# Side-chain changes in a minibinder against a DinB family protein

An arginine flanked by a glutamate gives this site its most distinctive feature, a pair of opposite charges on one helix. The target is a DinB family protein from Bacteroidota, possibly one domain of it, and the binder is a 91-residue helical minibinder. All structures and outcomes below are computational predictions, untested by experiment.

Target sequence: MTKTGTLLWLEQLFERDINRLIEEIGLYPDDGSLWKVLPGTTNTGGNLALHLAGNIHLFIGKLIGKADYTRDRESEFSMNGLTKEQVVEKVVAAKEAALAGLISMPETDLEELYPIEVFKKPMKSGYFLIHLNGHLNYHLGQINYHRRVVSAM

Starting binder sequence: RPLTDAERRRFEAIARNFLTTASRESGVDYSGDLARVFEVLRQGNVDLALGILERVFDEVYAQGPAKAAPAKPYLDEFEELFAEIYPGQPL

The arginine is target R73, and its neighbour is E74. Binder helix 3 lies against these two and target F77, while the preceding binder loop meets target T42. Binder helix 4 rests on target F119 and K120, and the binder's tail, residues 89 to 91, reaches target F59, V118, F119, F128 and Y138. Each step makes one change to the reference, meaning the best design so far.

## Step 1. Q89E

Q89E, in the binder's tail, leaves the ranking essentially unchanged, and the starting design remains the reference. Glutamine and glutamate both lie against target Y138 and hydrogen bond to it. They have similar shapes and can each accept a hydrogen bond from a tyrosine hydroxyl, which may be why the added charge matters little.

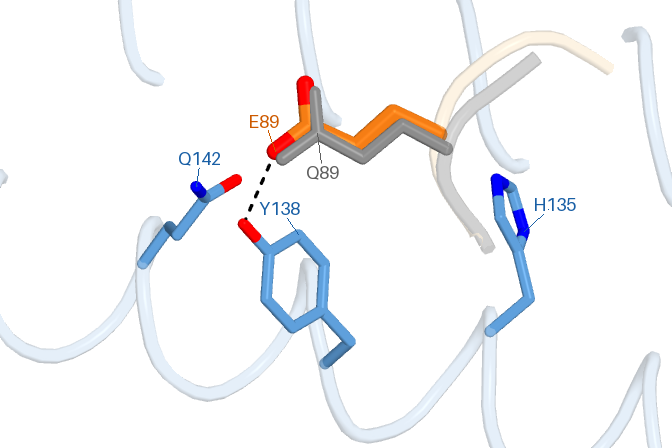
Binder change Q89E, with the old side chain in gray, the new one in orange, and target H135, Y138 and Q142 in blue. Only one of the repeated predictions is pictured each time, with dashes for its possible hydrogen bonds; the discussion ignores those that don't recur across predictions.

## Step 2. G51Y

G51Y, in binder helix 3, is predicted to destabilize the complex severely and is discarded. The glycine only grazes target R73 and E74. The tyrosine variant cannot be placed reliably on the target, so its contacts are unknown. A likely explanation is that the two helices approach too closely here to admit an aromatic ring.

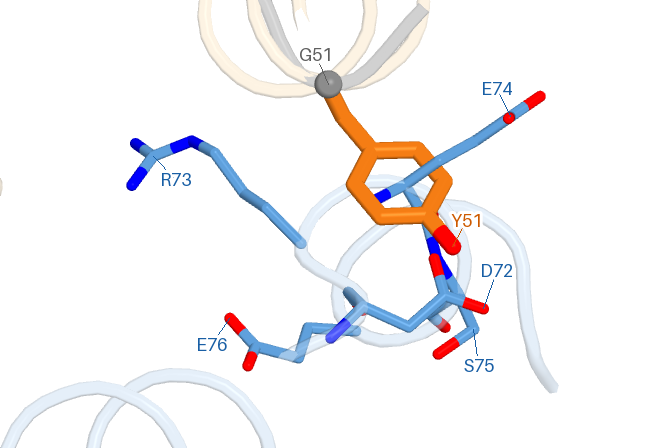
The G51Y variant laid onto the reference pose, with target D72, R73, E74, S75 and E76.

## Step 3. D47W

With D47W in helix 3, the binder ranks about level with the reference, which stays in place. The aspartate forms a salt bridge with target R73, hydrogen bonds to N43 and rests against F77. Tryptophan gives up both polar interactions and lies against target T42 and F77, while binder E54 takes up a salt bridge with R73. The new packing and the replacement bridge may roughly offset the losses.

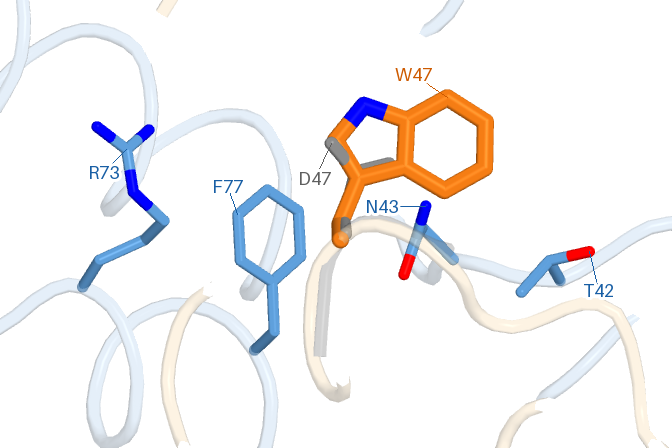
Binder change D47W beside target T42, N43, R73 and F77.

## Step 4. A83K

A83K, in binder helix 4, has little effect on predicted binding and is not kept. Lysine preserves the alanine's contact with target F119 and adds a hydrogen bond to the backbone of target V118. Elsewhere, binder Q89 loses its hydrogen bond to target Y138, so one polar contact seems to be traded for another.

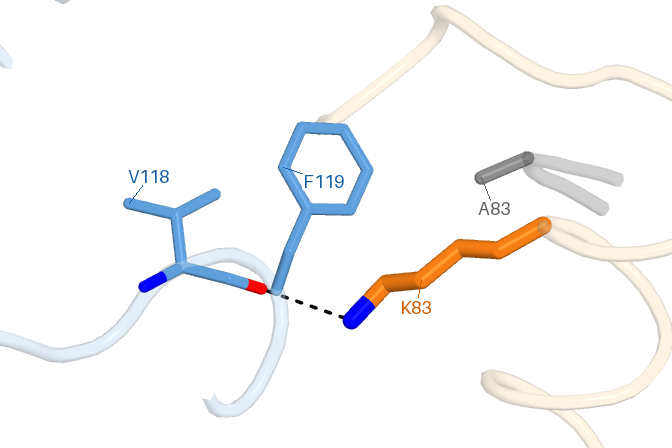
Binder change A83K with target V118 and F119.

## Step 5. L91V

Shortening the binder's last side chain with L91V makes no clear difference to the ranking, and leucine stays. The leucine nestles among target F59, V118, F119 and F128, and its backbone hydrogen bonds to R71 and R73. Valine keeps those bonds and adds a backbone bond to target N55, but its packing is limited to F59 and F119. Better backbone anchoring may compensate for the smaller hydrophobic surface.

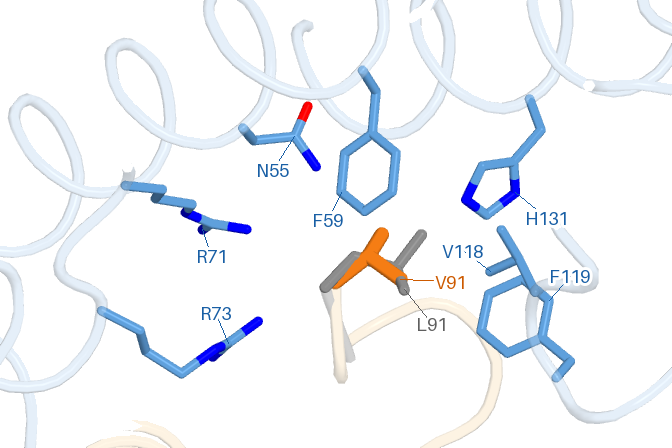
Binder change L91V among target N55, F59, R71, R73, V118, F119 and H131.

## Step 6. D47N

D47N, in binder helix 3, is predicted to strengthen binding, and this design becomes the reference. Asparagine stays against target F77, loses the hydrogen bond to N43, and meets R73 through a hydrogen bond in place of the salt bridge. Binder E54 now forms a salt bridge with R73, and the backbone of binder L91 gains a hydrogen bond to target N55.

The E54 bridge also appears with tryptophan at position 47, without a gain, so it is unlikely to be the whole explanation. A neutral amide may suit this position because it keeps a polar link to the arginine while leaving it free to pair with E54.

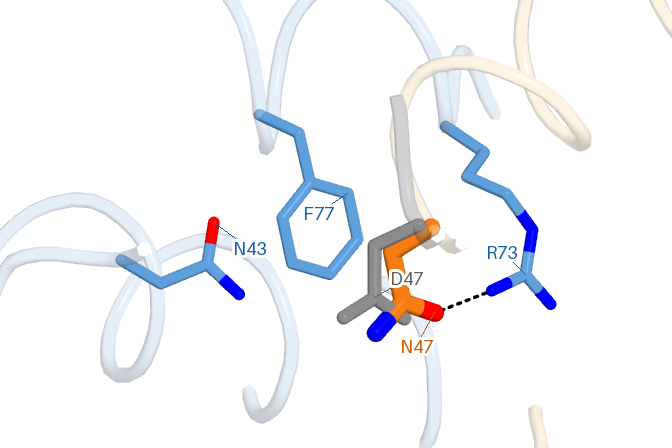
Binder change D47N next to target N43, R73 and F77.

## Step 7. L91G

L91G removes the binder's terminal side chain and ranks about the same as the reference, so it is not carried forward. Packing against target F59, V118 and F119 disappears. The backbone keeps its hydrogen bonds to target N55 and R71 and adds one to R73. As with valine, the result suggests that much of this residue's contribution comes from its backbone.

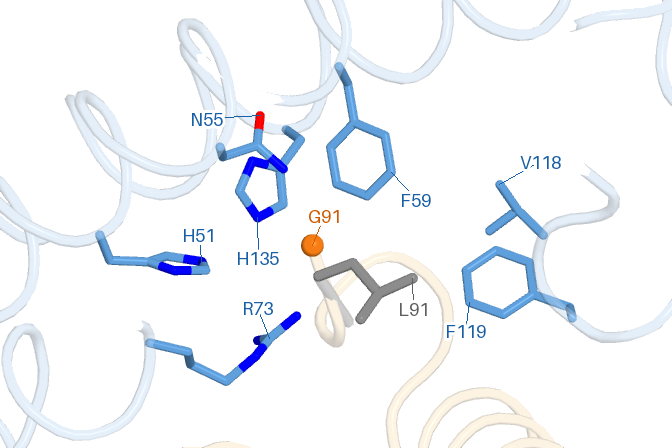
Binder change L91G with target H51, N55, F59, R73, V118, F119 and H135.

## Step 8. V60I

The predicted stability of the complex hardly moves with V60I, in binder helix 3, and the reference keeps valine. Neither residue makes lasting contact with the target. A neutral outcome is plausible for an exchange of similar branched, hydrophobic side chains away from the interface.

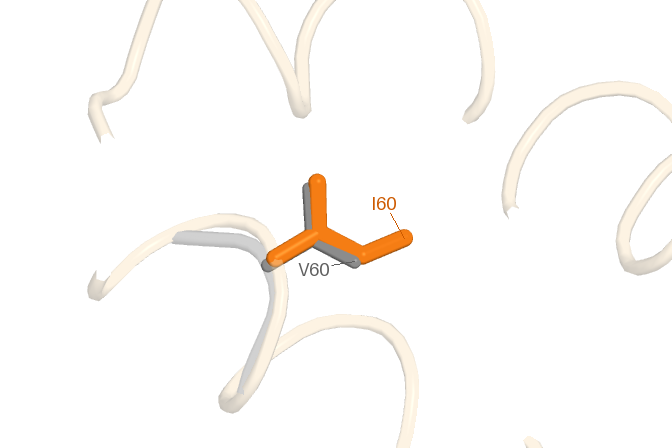
Binder change V60I, with no target residue near enough to be drawn.

## Step 9. G51T

G51T, in binder helix 3, ranks far lower than the reference and is dropped. Glycine sits at the edge of contact with target R73 and E74, whereas the threonine variant has no dependable bound arrangement. Threonine is much smaller than tyrosine, yet both carry a large penalty. This suggests that there is very little room for a side chain where the helices meet.

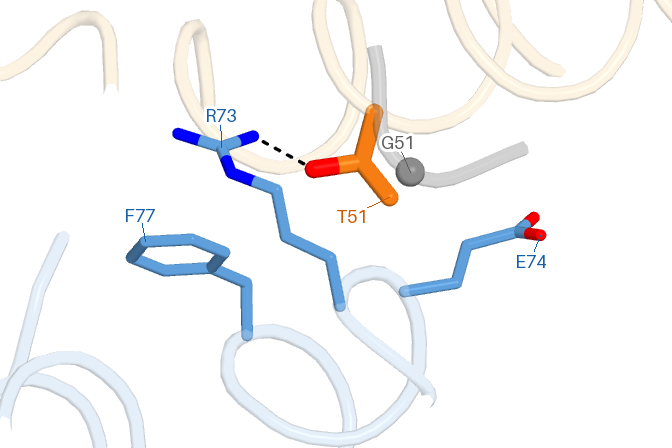
Binder change G51T with target R73, E74 and F77.

## Step 10. P90F

P90F, in the binder's tail, is predicted to stabilize the complex and joins D47N in the reference. Both proline and phenylalanine lie against target F119. The larger aromatic side chain may cover that ring better, and removing proline may also free the tail's backbone. In another part of the interface, binder Q43 gains a backbone hydrogen bond with target T42, so the benefit need not be entirely local.

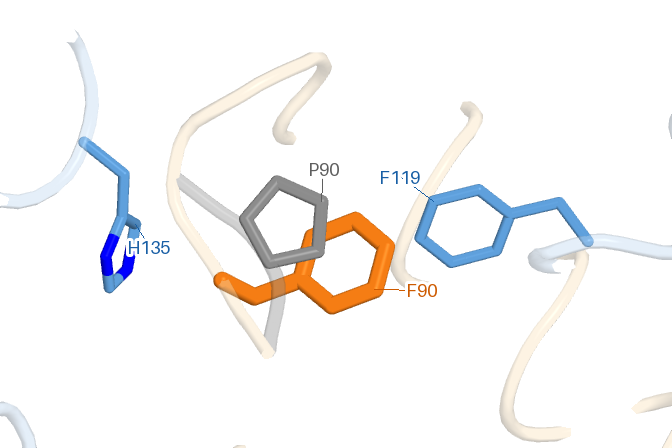
Binder change P90F beside target F119 and H135.

## Step 11. E80K

Reversing a charge in binder helix 4 with E80K leaves predicted binding much as it is, and the reference is retained. In these models, either side chain only brushes target K120. In the variant, neighbouring binder E79 settles against K120 and forms a salt bridge, which may make up for any attraction lost at position 80.

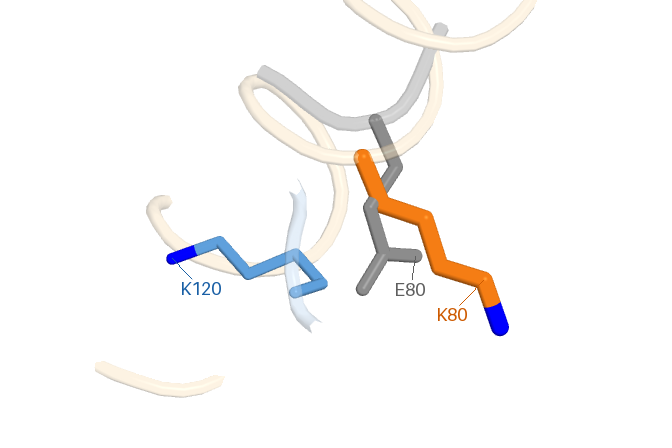
Binder change E80K near target K120.

## Step 12. N45T

N45T, in the loop before binder helix 3, is predicted to weaken binding, so asparagine stays. In the reference, it rests against target T42 and hydrogen bonds to target N43. Threonine scarcely reaches either, and the backbone hydrogen bond between binder Q43 and target T42 is also lost. The shorter, branched side chain probably cannot reproduce the amide's reach, loosening the contact between the two loops.

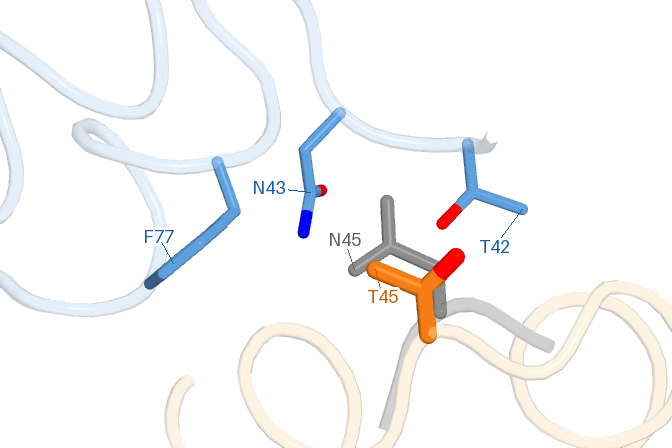
Binder change N45T with target T42, N43 and F77.

## Step 13. G44L

The design carrying G44L, in the same binder loop, ranks lower and is set aside. Glycine and leucine both make only marginal contact with target T42, so the contacts do not explain the drop. One possibility is that the turn needs a backbone conformation that glycine adopts more easily.

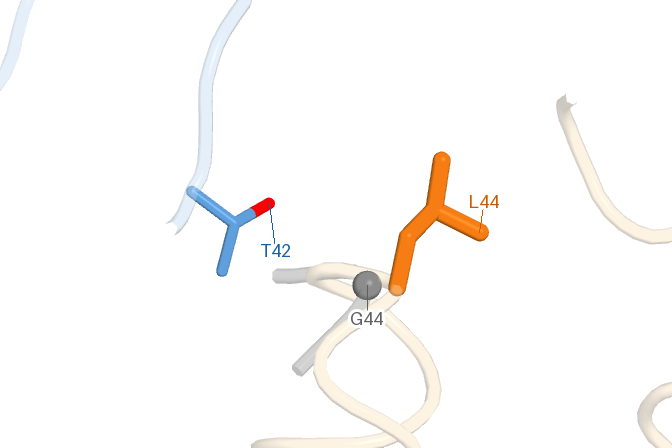
Binder change G44L near target T42.

## Step 14. Q43H

Q43H, at the end of binder helix 2, ranks on a par with the reference and is not adopted. The glutamine residue has a backbone hydrogen bond with target T42, while histidine merely skims that residue. This bond therefore seems dispensable, which points to the asparagine's own contacts as the more important loss in step 12.

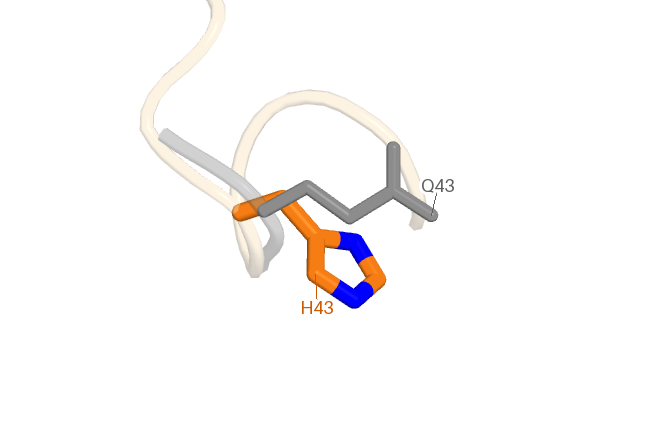
Binder change Q43H, with no target residue close enough to be shown.

## Step 15. A13S

A13S, in binder helix 1, is predicted neither to strengthen nor to weaken binding appreciably, and alanine is retained. Neither side chain engages the target consistently, so the added hydroxyl has no evident partner across the interface.

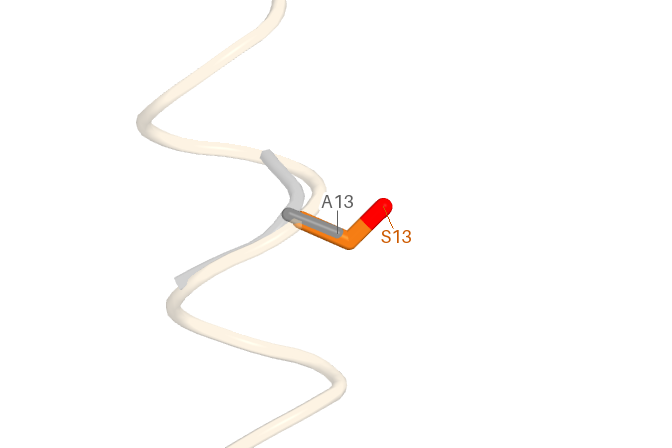
Binder change A13S, with no target residue within drawing range.

## Step 16. L91G

L91G, now made next to binder F90, ranks higher and becomes the reference. Glycine gives up the leucine's packing against target F59, V118, F119 and F128 but keeps the backbone hydrogen bonds to N55 and R71. The backbone of binder F90 gains a hydrogen bond to target H131.

The same change is neutral in step 7, and the two backgrounds differ only at position 90. With phenylalanine supplying hydrophobic contact there, a small, flexible last residue may let the tail settle closer to its polar partners. A change that is neutral in one design can thus help once its neighbour has changed.

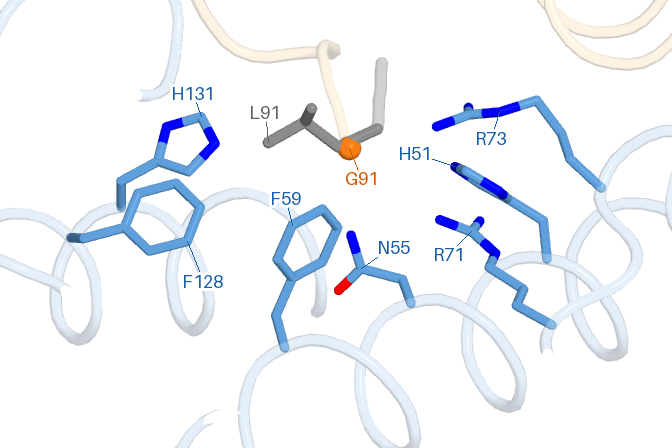
Binder change L91G among target H51, N55, F59, R71, R73, F128 and H131.

## The final design

The best design overall carries D47N, P90F and L91G. It ranks far higher than the starting binder, and its interface is predicted with confidence.

Final binder sequence: RPLTDAERRRFEAIARNFLTTASRESGVDYSGDLARVFEVLRQGNVNLALGILERVFDEVYAQGPAKAAPAKPYLDEFEELFAEIYPGQFG

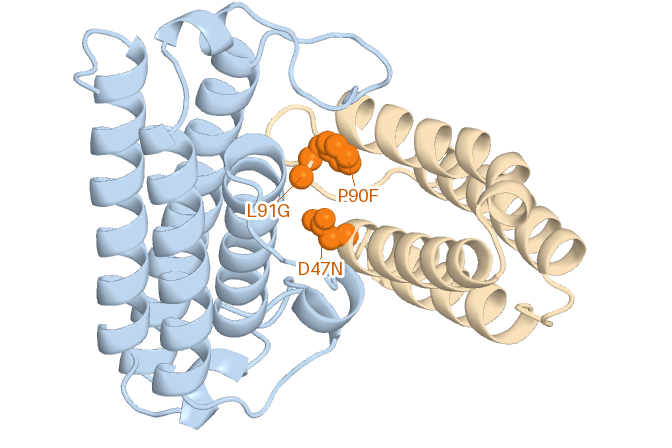
The whole final complex, with the target in pale blue, the binder in pale orange, and the side chains that differ from the start as orange spheres.

## What this target wants from a binder

The predictions favor a binder helix lying close against target R73, E74 and F77, with glycine at binder position 51. At position 47 they prefer a neutral amide to aspartate or tryptophan. Around it, binder E54 pairs with target R73, binder R36 and R55 pair with target E74, and binder L48, L50 and I52 supply packing, although none of these positions is varied here. Facing target T42 and N43, the favored binder loop has glycine at 44 and asparagine at 45.

In the tail, the predictions favor an aromatic residue at 90 against target V118 and F119, followed by glycine, with backbone hydrogen bonds to target N55, R71 and H131. Either glutamine or glutamate at 89 can partner target Y138. Binder helix 4 lies along target F119 and K120 and tolerates lysine at 80 or 83 without benefit, while conservative changes away from the interface, at 13 and 60, bring no predicted gain. The changes to avoid are threonine at 45, leucine at 44 and, above all, added bulk at 51.